Target, a short-chain dehydrogenase/reductase (SDR): MKDRVAIVCGASKGMGKAIAKEFAKNGAKVVLVARNEENLLKTMQEITAENVQRFDKGITNRVLAIPGDVRNKDDIKRVIKETVDEFGAIHILVNNAGGPPAGYFEDFKDDDWYNAFNLTFMSVVRFIREVAPYMKNQKYGRIINITSMSVKQPIDNLILSNTMRLAVVGLAKTLATQWAKYGITINNIAPGPIYTERIKELSWSIAEKKGITYEEALKSWIKEVPAERFGEPEEVAYLASFIASERAGYINGTTIQIDGGTIKFVL

Starting nanobody, numbered sequentially along the chain: EVQLVESGGGLVQPGRSLTLSCAASGSTFSRRTMGWYRQAPGKQRELVAAILGSGTTYADSVKGRFTISRDNAKNSIYLQMNSLRPEDTALYYCARIGGSSPGSAYWGQGTQVTVSS

Predicted complex (target, then binder):
């Protein structure tokens, strides 16, 4: 993907950070989008150091950090404008944002549903809307939506994620068919439990709330995972890198699970 | 087009302080990652400090001693260098950190900082 321009949302930590780092390692020009300015700078600093050692002994200006909230439509428009102003193109979009809160149907009011819709679904719609003219005009695009294994099999206490992420899958499948003639692919990645700072934080909270050890709380996430471990963020990044490549042009409209064998549903 | 002009370098004794300034021209200063790099003789250019909005980051070798700041009204960034050491001797560059637009400068011309007894 040398010299391809990639926008990576949620790029300051977790899977988004790993994806951004892997894309830069493969020669992409990477635009990092997240709300926290200091965490974005840390991701940018890591990418810059890695590229100096692997691809160029000089300083590289192949990374652009743009603070923005994916729930805000004006922030999305600004991300696109700054990307085009700096790099002149948009070839790859990775939609990745934090998930909605856990809970059961009775735990949520209408505003929780609207907030989840805005964060998880409308952010994807708005980014796709803004990148589409550039991808159609250049006859090349790679759109990757980071979803969840919950789109393959509902997770009992994740009703907001179960519903909103399926809307993303429906959007991706629809546009994949309609936009294939422009050389655009749109695919979803459906991760299982991935070892991120978010999982560590949640595990400490679970341990305190339930009066169990941190290790017991941590193991609870992978109890049903046949691989008997978390996935690493880099493992998701390797898959995303291949899907974003020119070689993946015949993979379109699909949802690819990466879950250590957790989901037993056949399709 | 972005142009960057560094100033404030010089010869200083170990333990002293120095403030570098960088005047930037261009319409996108306040939204861009700006930074200071340095290059000692025979070494690769390294990031010293960067600023984006109110967020800052520092190389481990200067953390606690150097402070980057920005004045958007003057279109300028600064590097306050305290407790200077001989190892800080280098040519210091102001940079716009980001992609390479046609006609954009990555670097200023640099300002020399020499820390010697």
């Amino acid at each position: 993907m040398k010299d391809r321009v990639a926008i990576v949302c949620g790029a300051s930590k977790g899977m988004g950070k790993a994806i951004a780092k892997e894309f830069a390692k493969n020669g992409a020009k990477v635009v990092l989008v997240a709300r926290n300015e200091e965490n974005l700078l840390k991701t940018m600093q890591e990418i810059t150091a890695e590229n100096v050692q692997r691809f160029d002994k000089g300083i590289t200006n192949r990374v652009l950090a743009i603070p923005g909230d994916v729930r805000n439509k004006d922030d999305i428009k600004r991300v696109i404008k700054e990307t085009v102003d700096e790099f002149g193109a948009i070839h790859i979009l990775v939609n990745n944002a934090g998930g909605p809160p856990a809970g059961y149907f009775e735990d949520f009011k209408d505003d929780d549903w609207y907030n989840a819709f805005n964060l998880t679904f409308m952010s994807v719609v708005r980014f796709i809307r803004e990148v589409a003219p550039y991808m159609k005009n250049q006859k090349y695009g790679r759109i990757i939506n980071i979803t969840s294994m919950s789109v393959k099999q509902p997770i009992d206490n994740l009703i907001l994620s179960n519903t909103m992420r399926l809307a993303v899958v429906g959007l991706a499948k629809t546009l994949a068919t309609q936009w294939a003639k422009y050389g655009i692919t749109i695919n979803n990645i459906a991760p299982g439990p991935i070892y991120t700072e978010r999982i560590k934080e949640l595990s400490w909270s679970i341990a305190e709330k339930k009066g169990i050890t941190y290790e017991e709380a941590l193991k609870s996430w992978i109890k049903e995972v046949p691989a008997e471990r978390f996935g690493e963020p880099e493992e998701v990044a390797y898959l995303a890198s291949f899907i974003a490549s020119e070689r993946a042009g015949y993979i379109n409209g699909t949802t690819i699970q990466i879950d250590g064998g957790t989901i037993k549903f056949v399709l | 087009e972005v142009q960057l002009v560094e100033s404030g370098g010089g010869l200083v004794q170990p333990g002293r302080s120095l403030t570098l300034s960088c005047a930037a021209s261009g319409s996108t200063f306040s939204r861009r990652t700006m930074g200071w790099y340095r290059q000692a003789p025979g070494k690769q250019r390294e990031l010293v400090a960067a600023i984006l909005g109110s967020g800052t980051t520092y190389a481990d070798s200067v953390k606690g001693r150097f402070t980057i700041s920005r004045d958007n009204a003057k279109n300028s960034i600064y590097l306050q260098m305290n407790s200077l050491r001989p190892e800080d001797t280098a040519l210091y560059y102001c940079a716009r950190i980001g992609g390479s637009s046609p006609g954009s400068a990555y670097w200023g011309q640099g300002t020399q900082v020499t820390v010697s007894s």

Every structure and binding verdict here comes from computation rather than experiment.

## Variant 1: S100R

S100R, in CDR3, is predicted to be a neutral change. It trades a small hydroxyl for a long, positively charged side chain. Neither version docks convincingly, so there are no reliable contacts to compare, and the starting nanobody remains the parent.

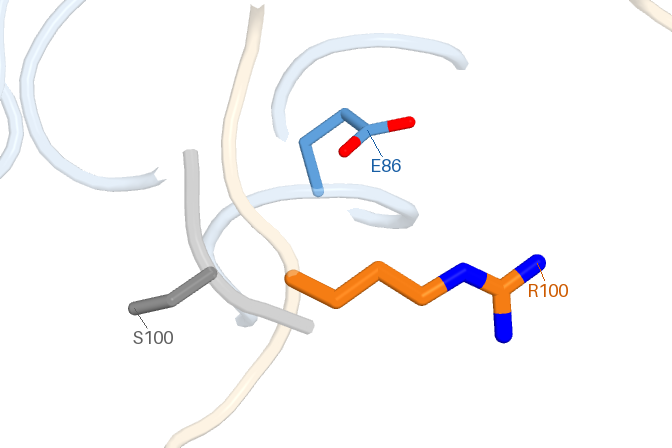
S100R near target E86, with the old side chain in gray, the new one in orange and the target's residues in blue. The close-ups each come from a single predicted structure, whose polar contacts are dashed; the discussion ignores those that don't recur across predictions.

## Variant 2: G55I+G98P

The G55I+G98P variant performs worse than the parent in the predictions. Glycines in CDR2 and CDR3 give way to a branched hydrophobic residue and a rigid ring. Both restrict the backbone, which may exclude useful loop shapes, but without a dependable binding mode that is only a guess.

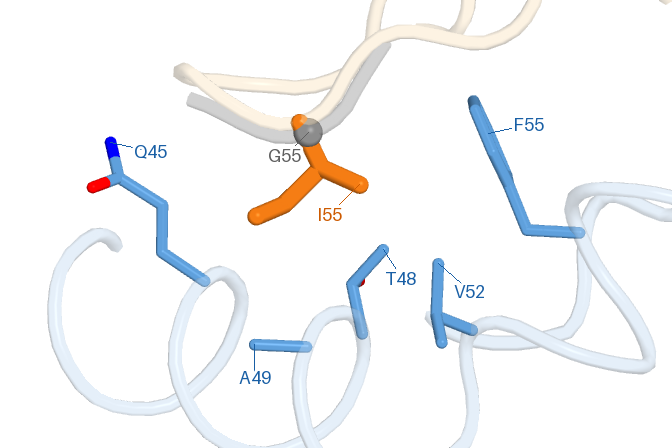
G55I with target Q45, T48, A49, V52 and F55, the old binder laid onto the new pose.

## Variant 3: L52I+Y106M

With L52I+Y106M, the modelled interaction loses strength against the parent. The CDR2 swap moves a side-chain branch closer to the backbone, and the CDR3 swap replaces an aromatic ring with a flexible thioether. Placement on the target is still uncertain, so contacts can't explain the loss.

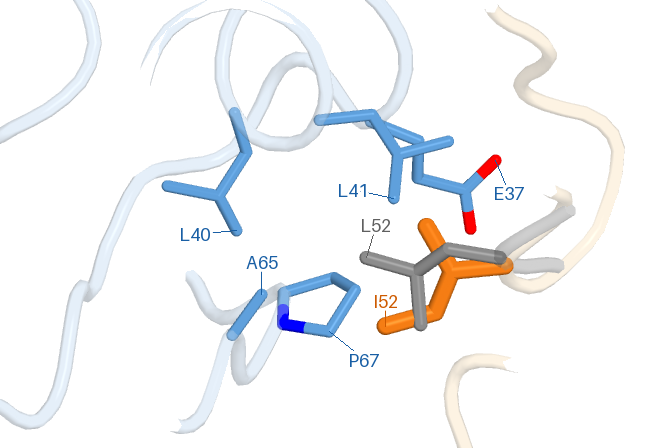
L52I with target E37, L40, L41, A65 and P67.

## Variant 4: G98I+G99K

For G98I+G99K, predicted affinity is compromised. Two adjacent CDR3 glycines acquire large side chains, one hydrophobic and one positive. The loop may need their flexibility or small size, though neither binder is placed well enough to tell.

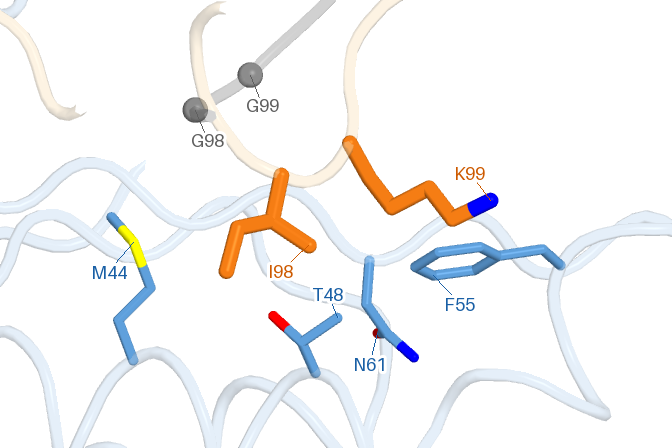
G98I+G99K with target M44, T48, F55 and N61, the old binder laid onto the new pose.

## Variant 5: R31W+G55N+S100M

Next is R31W+G55N+S100M, and the result is expected to bind more loosely than the parent. CDR1 trades a charge for a large aromatic ring, CDR2 gains an amide and CDR3 gains a hydrophobic chain. No credible pose emerges, and the three effects can't be separated.

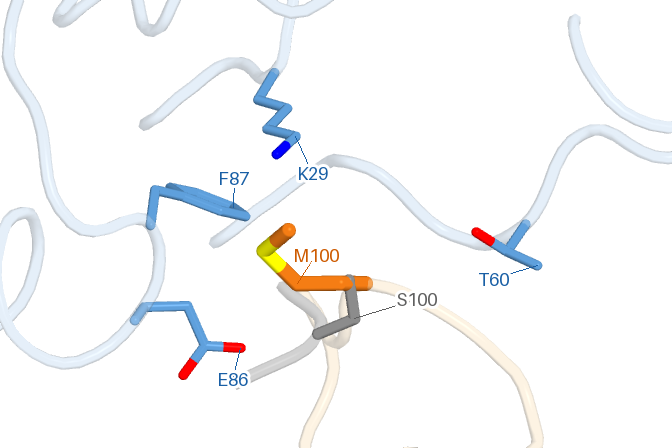
S100M with target K29, T60, E86 and F87.

## Variant 6: T56Y+G99Y+S101Q

T56Y+G99Y+S101Q probably makes a worse binder, going by the prediction. Tyrosines are common in antibody interfaces, but adding one each to CDR2 and CDR3, along with a glutamine, leaves this nanobody without a settled place on the target.

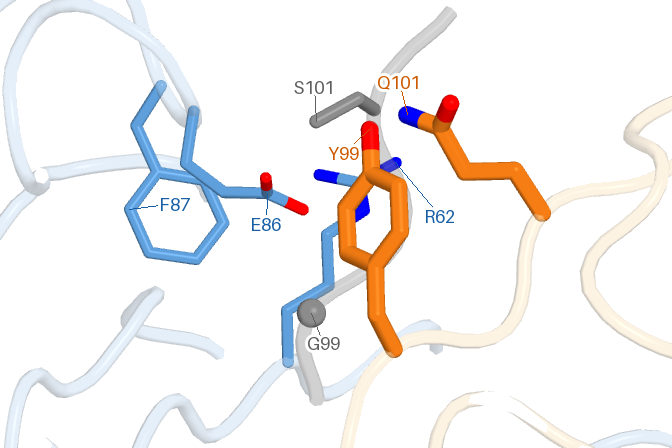
G99Y+S101Q with target R62, E86 and F87, the old binder laid onto the new pose.

## Variant 7: S100D

The S100D variant is computed to perform on par with the parent, and its docking is still unresolved. Both a positive and a negative residue here make little difference, which suggests that charge at position 100 isn't enough to anchor the starting sequence.

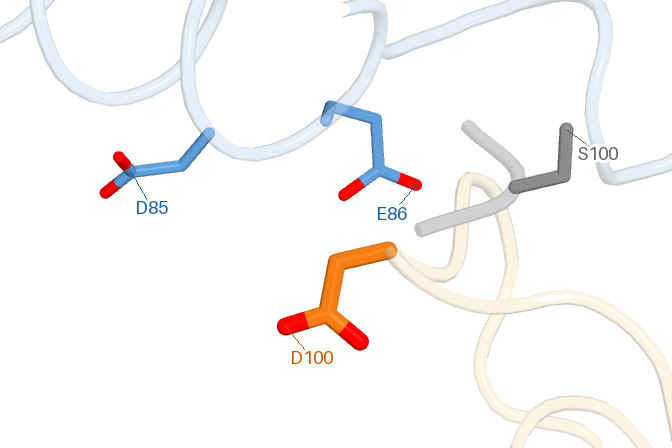
S100D with target D85 and E86, the old binder laid onto the new pose.

## Variant 8: S54R+S100N

With S54R+S100N, the predicted interaction gains strength, and this variant becomes the parent. There is now a pose clear enough to interpret. In CDR2, the backbone of R54 hydrogen-bonds to target E37. In CDR3, the backbone of N100 bonds to both the backbone and the side chain of target E86, on a different helix.

Since these bonds use the binder's main chain, the new side chains may help indirectly, perhaps by shaping the loops. Arginine could also suit the acidic surroundings of target E37, although no salt bridge appears. Neither swap is tested alone, so the credit goes to the pair.

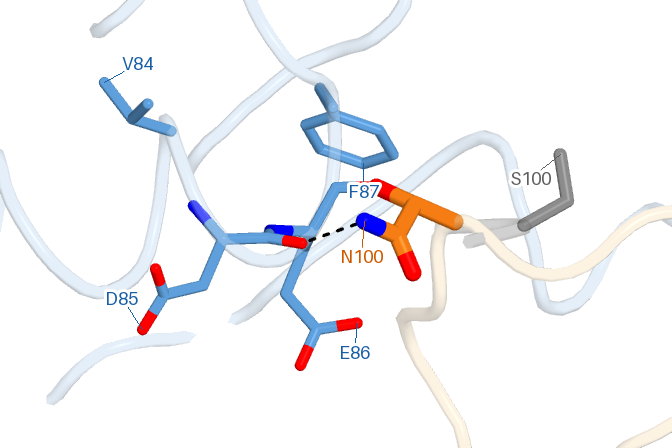
S100N with target V84, D85, E86 and F87.

## Variant 9: T56E+I97L+G99A

Predicted affinity for T56E+I97L+G99A is severely compromised. In the parent, CDR3's I97 rests against target M44, G99 skims target T60, N61, E86 and F87, and CDR2's T56 grazes target E38 and L41. The variant loses that defined pose. Repulsion between the new glutamate and target E38 is plausible, as is a poorer fit in CDR3, but neither is isolated.

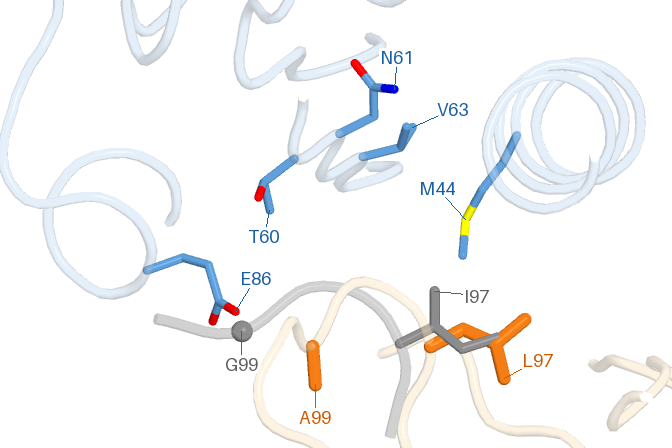
I97L+G99A with target M44, T60, N61, V63 and E86.

## Variant 10: G55Y+T56Y+S101L

Here the swaps are G55Y+T56Y+S101L, and the modelled binder is far looser than the parent. Beforehand, the contacts are all light: G55 with target E37, E38 and L41, T56 with the latter two, and S101 with target N61. Afterwards the nanobody can't be placed reliably. Light contact needn't mean spare room, and adjacent tyrosines may crowd or reshape CDR2.

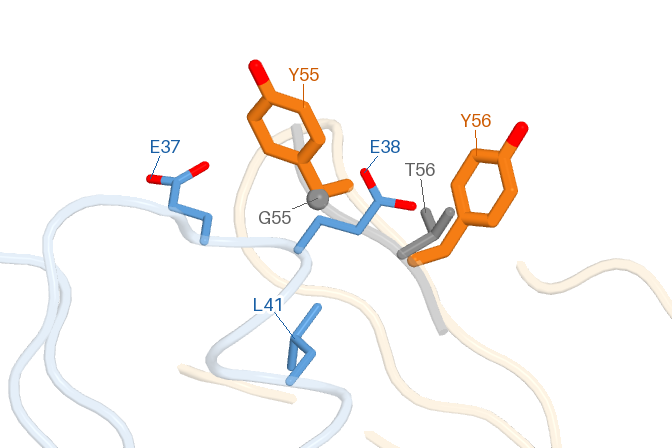
G55Y+T56Y with target E37, E38 and L41.

## Variant 11: G55K

G55K is predicted to give a much worse binder. A lysine beside target E37 and E38 looks attractive on charge alone, yet replacing the glycine that brushes them leaves no trustworthy pose. This single swap pins the loss on position 55. The likely reason is that CDR2 needs glycine's small size or unusual backbone angles, which also fits the losses in variants carrying isoleucine, asparagine or tyrosine here.

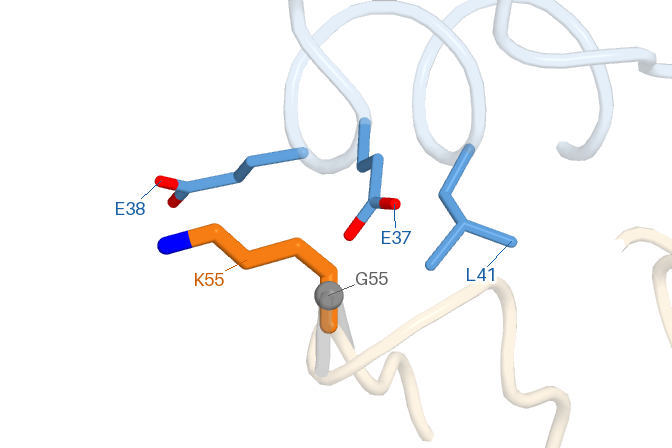
G55K with target E37, E38 and L41.

## Variant 12: S101R

The S101R variant outperforms the parent in the predictions. Serine at this CDR3 position only grazes target N61, whereas arginine lies against target E86 and forms a salt bridge with it. Binder I97 also picks up packing against target T60.

Arginine's reach and charge probably explain the gain, reinforcing a spot that binder N100 already holds. The parent now carries S54R+S100N+S101R.

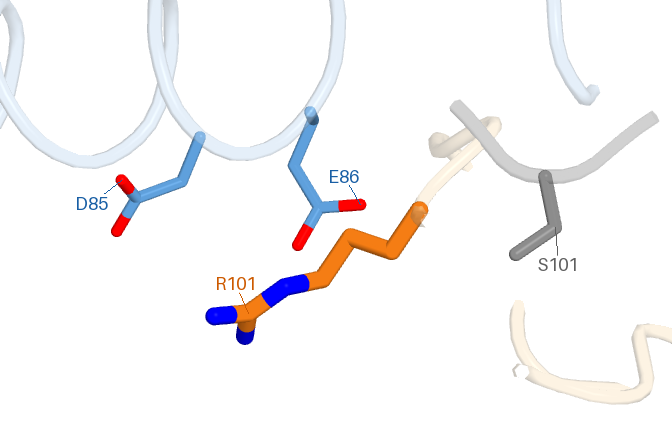
S101R with target D85 and E86.

## Variant 13: T33V+A105G

With T33V+A105G, the computed interaction weakens relative to the parent. In CDR1, T33 sits against target L41, and valine, with a methyl in place of the hydroxyl, reaches target M44 as well. Binder R45 gains contact with target G58, while CDR3 position 105 has no consistent target contact before or after.

These contacts don't explain the loss. Glycine might make CDR3 too mobile, but the swaps aren't separated, and the parent stays unchanged.

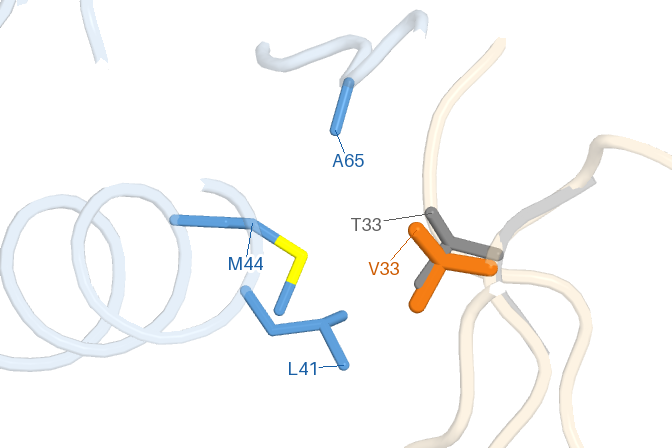
T33V with target L41, M44 and A65.

## Variant 14: R54P+T57I+G99R

For R54P+T57I+G99R, expected affinity falls sharply. In the parent, R54's backbone bonds to target E37, T57 contacts target L41 and Q45 with a hydrogen bond to the latter, and G99 lightly touches target N61, E86 and F87. The variant has no well-defined binding mode.

Proline has no backbone NH to donate and could disrupt the bond to E37, while arginine may be too large for position 99. The share due to any one swap is unknown.

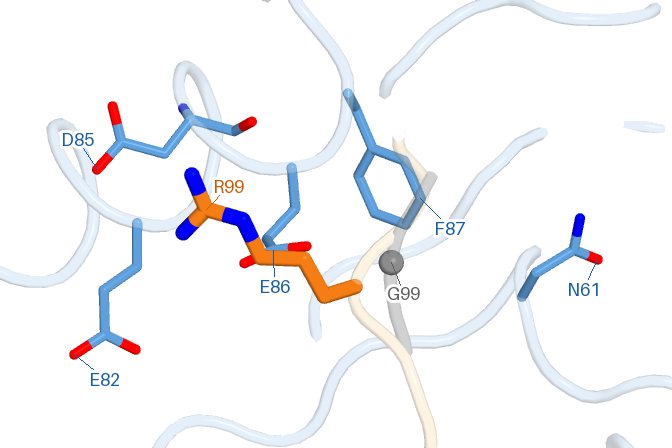
G99R with target N61, E82, D85, E86 and F87, the variant laid onto the earlier design's pose.

## Variant 15: T33V+T57L+G103P

The combination T33V+T57L+G103P is predicted to bind more tightly than the parent, and it is kept. V33 again adds target M44 to its contact with L41. In CDR2, L57 gives up threonine's hydrogen bond to target Q45 but lies across target L41, K42 and Q45. In CDR3, P103 just reaches target T60 and N61, where glycine has no lasting contact.

The nanobody also shifts on the target. Binder R31 gains a salt bridge to target E82, G99 a main-chain hydrogen bond with the backbone of target V63, and N100 packing against target E86. In exchange, binder R32 and I97 stop packing against target E86 and T60 respectively, and binder Y58 loses its backbone bond to target Q45.

Better hydrophobic coverage of the helix and a stiffer CDR3 are both reasonable explanations. T33V appears in a losing variant too, so its extra contact doesn't guarantee a gain, and no single swap can take the credit.

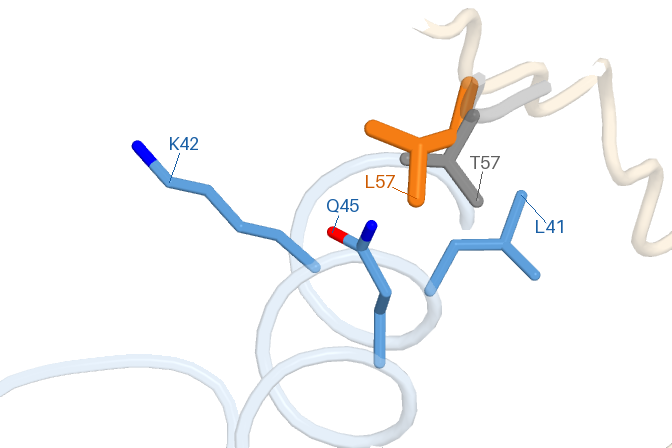
T57L with target L41, K42 and Q45.

## What the predictions favor

The best design overall is T33V+S54R+T57L+S100N+S101R+G103P. It is predicted to bind far better than the start, with moderate confidence in the modelled interface.

Its sequence: EVQLVESGGGLVQPGRSLTLSCAASGSTFSRRVMGWYRQAPGKQRELVAAILGRGTLYADSVKGRFTISRDNAKNSIYLQMNSLRPEDTALYYCARIGGNRPPSAYWGQGTQVTVSS

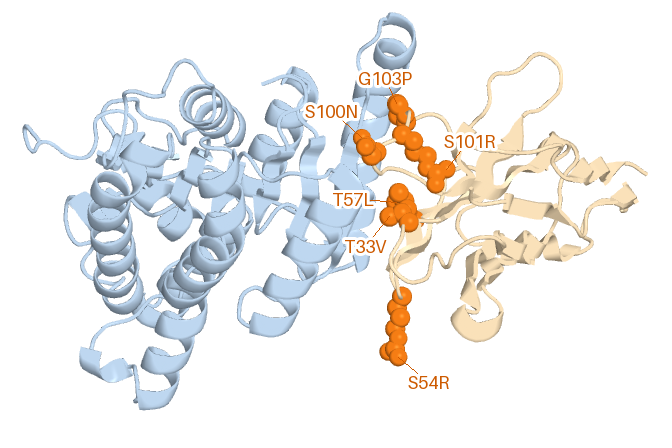
The whole final complex, with the target in pale blue, the binder in pale orange and the side chains that differ from the start as orange spheres.

Against the target helix running from E37 to Q45, the predictions favor medium-sized aliphatic side chains. Binder V33, L52 and L57 surround target L41, with L52 also reaching target E37, L40 and P67. Binder V33 and I97 cover target M44, and framework L47 meets target Q45.

Against the acidic helix, they favor arginine. Binder R31 and R32 pair with target E82, although R31 also sits near the like charge of target R78, and binder R96 pairs with target E86. S101R is the only gain traced to one swap, but its salt bridge isn't among the final pose's main contacts.

Backbone hydrogen bonds complete the interface, from binder R54 to target E37, G99 to target V63 and N100 to target E86. The small amide of N100 also bonds to that glutamate's backbone, and the residue nestles against target E86 and F87.

The clearest thing to avoid is replacing binder G55, even with a seemingly complementary charge. Every variant that changes binder T56, G98 or G99 also fares worse, as does the one with proline at 54, though always alongside other swaps. The predictions favor keeping those loop glycines, with hydrophobic side chains facing target L41 and M44 and positive ones facing target E82 and E86.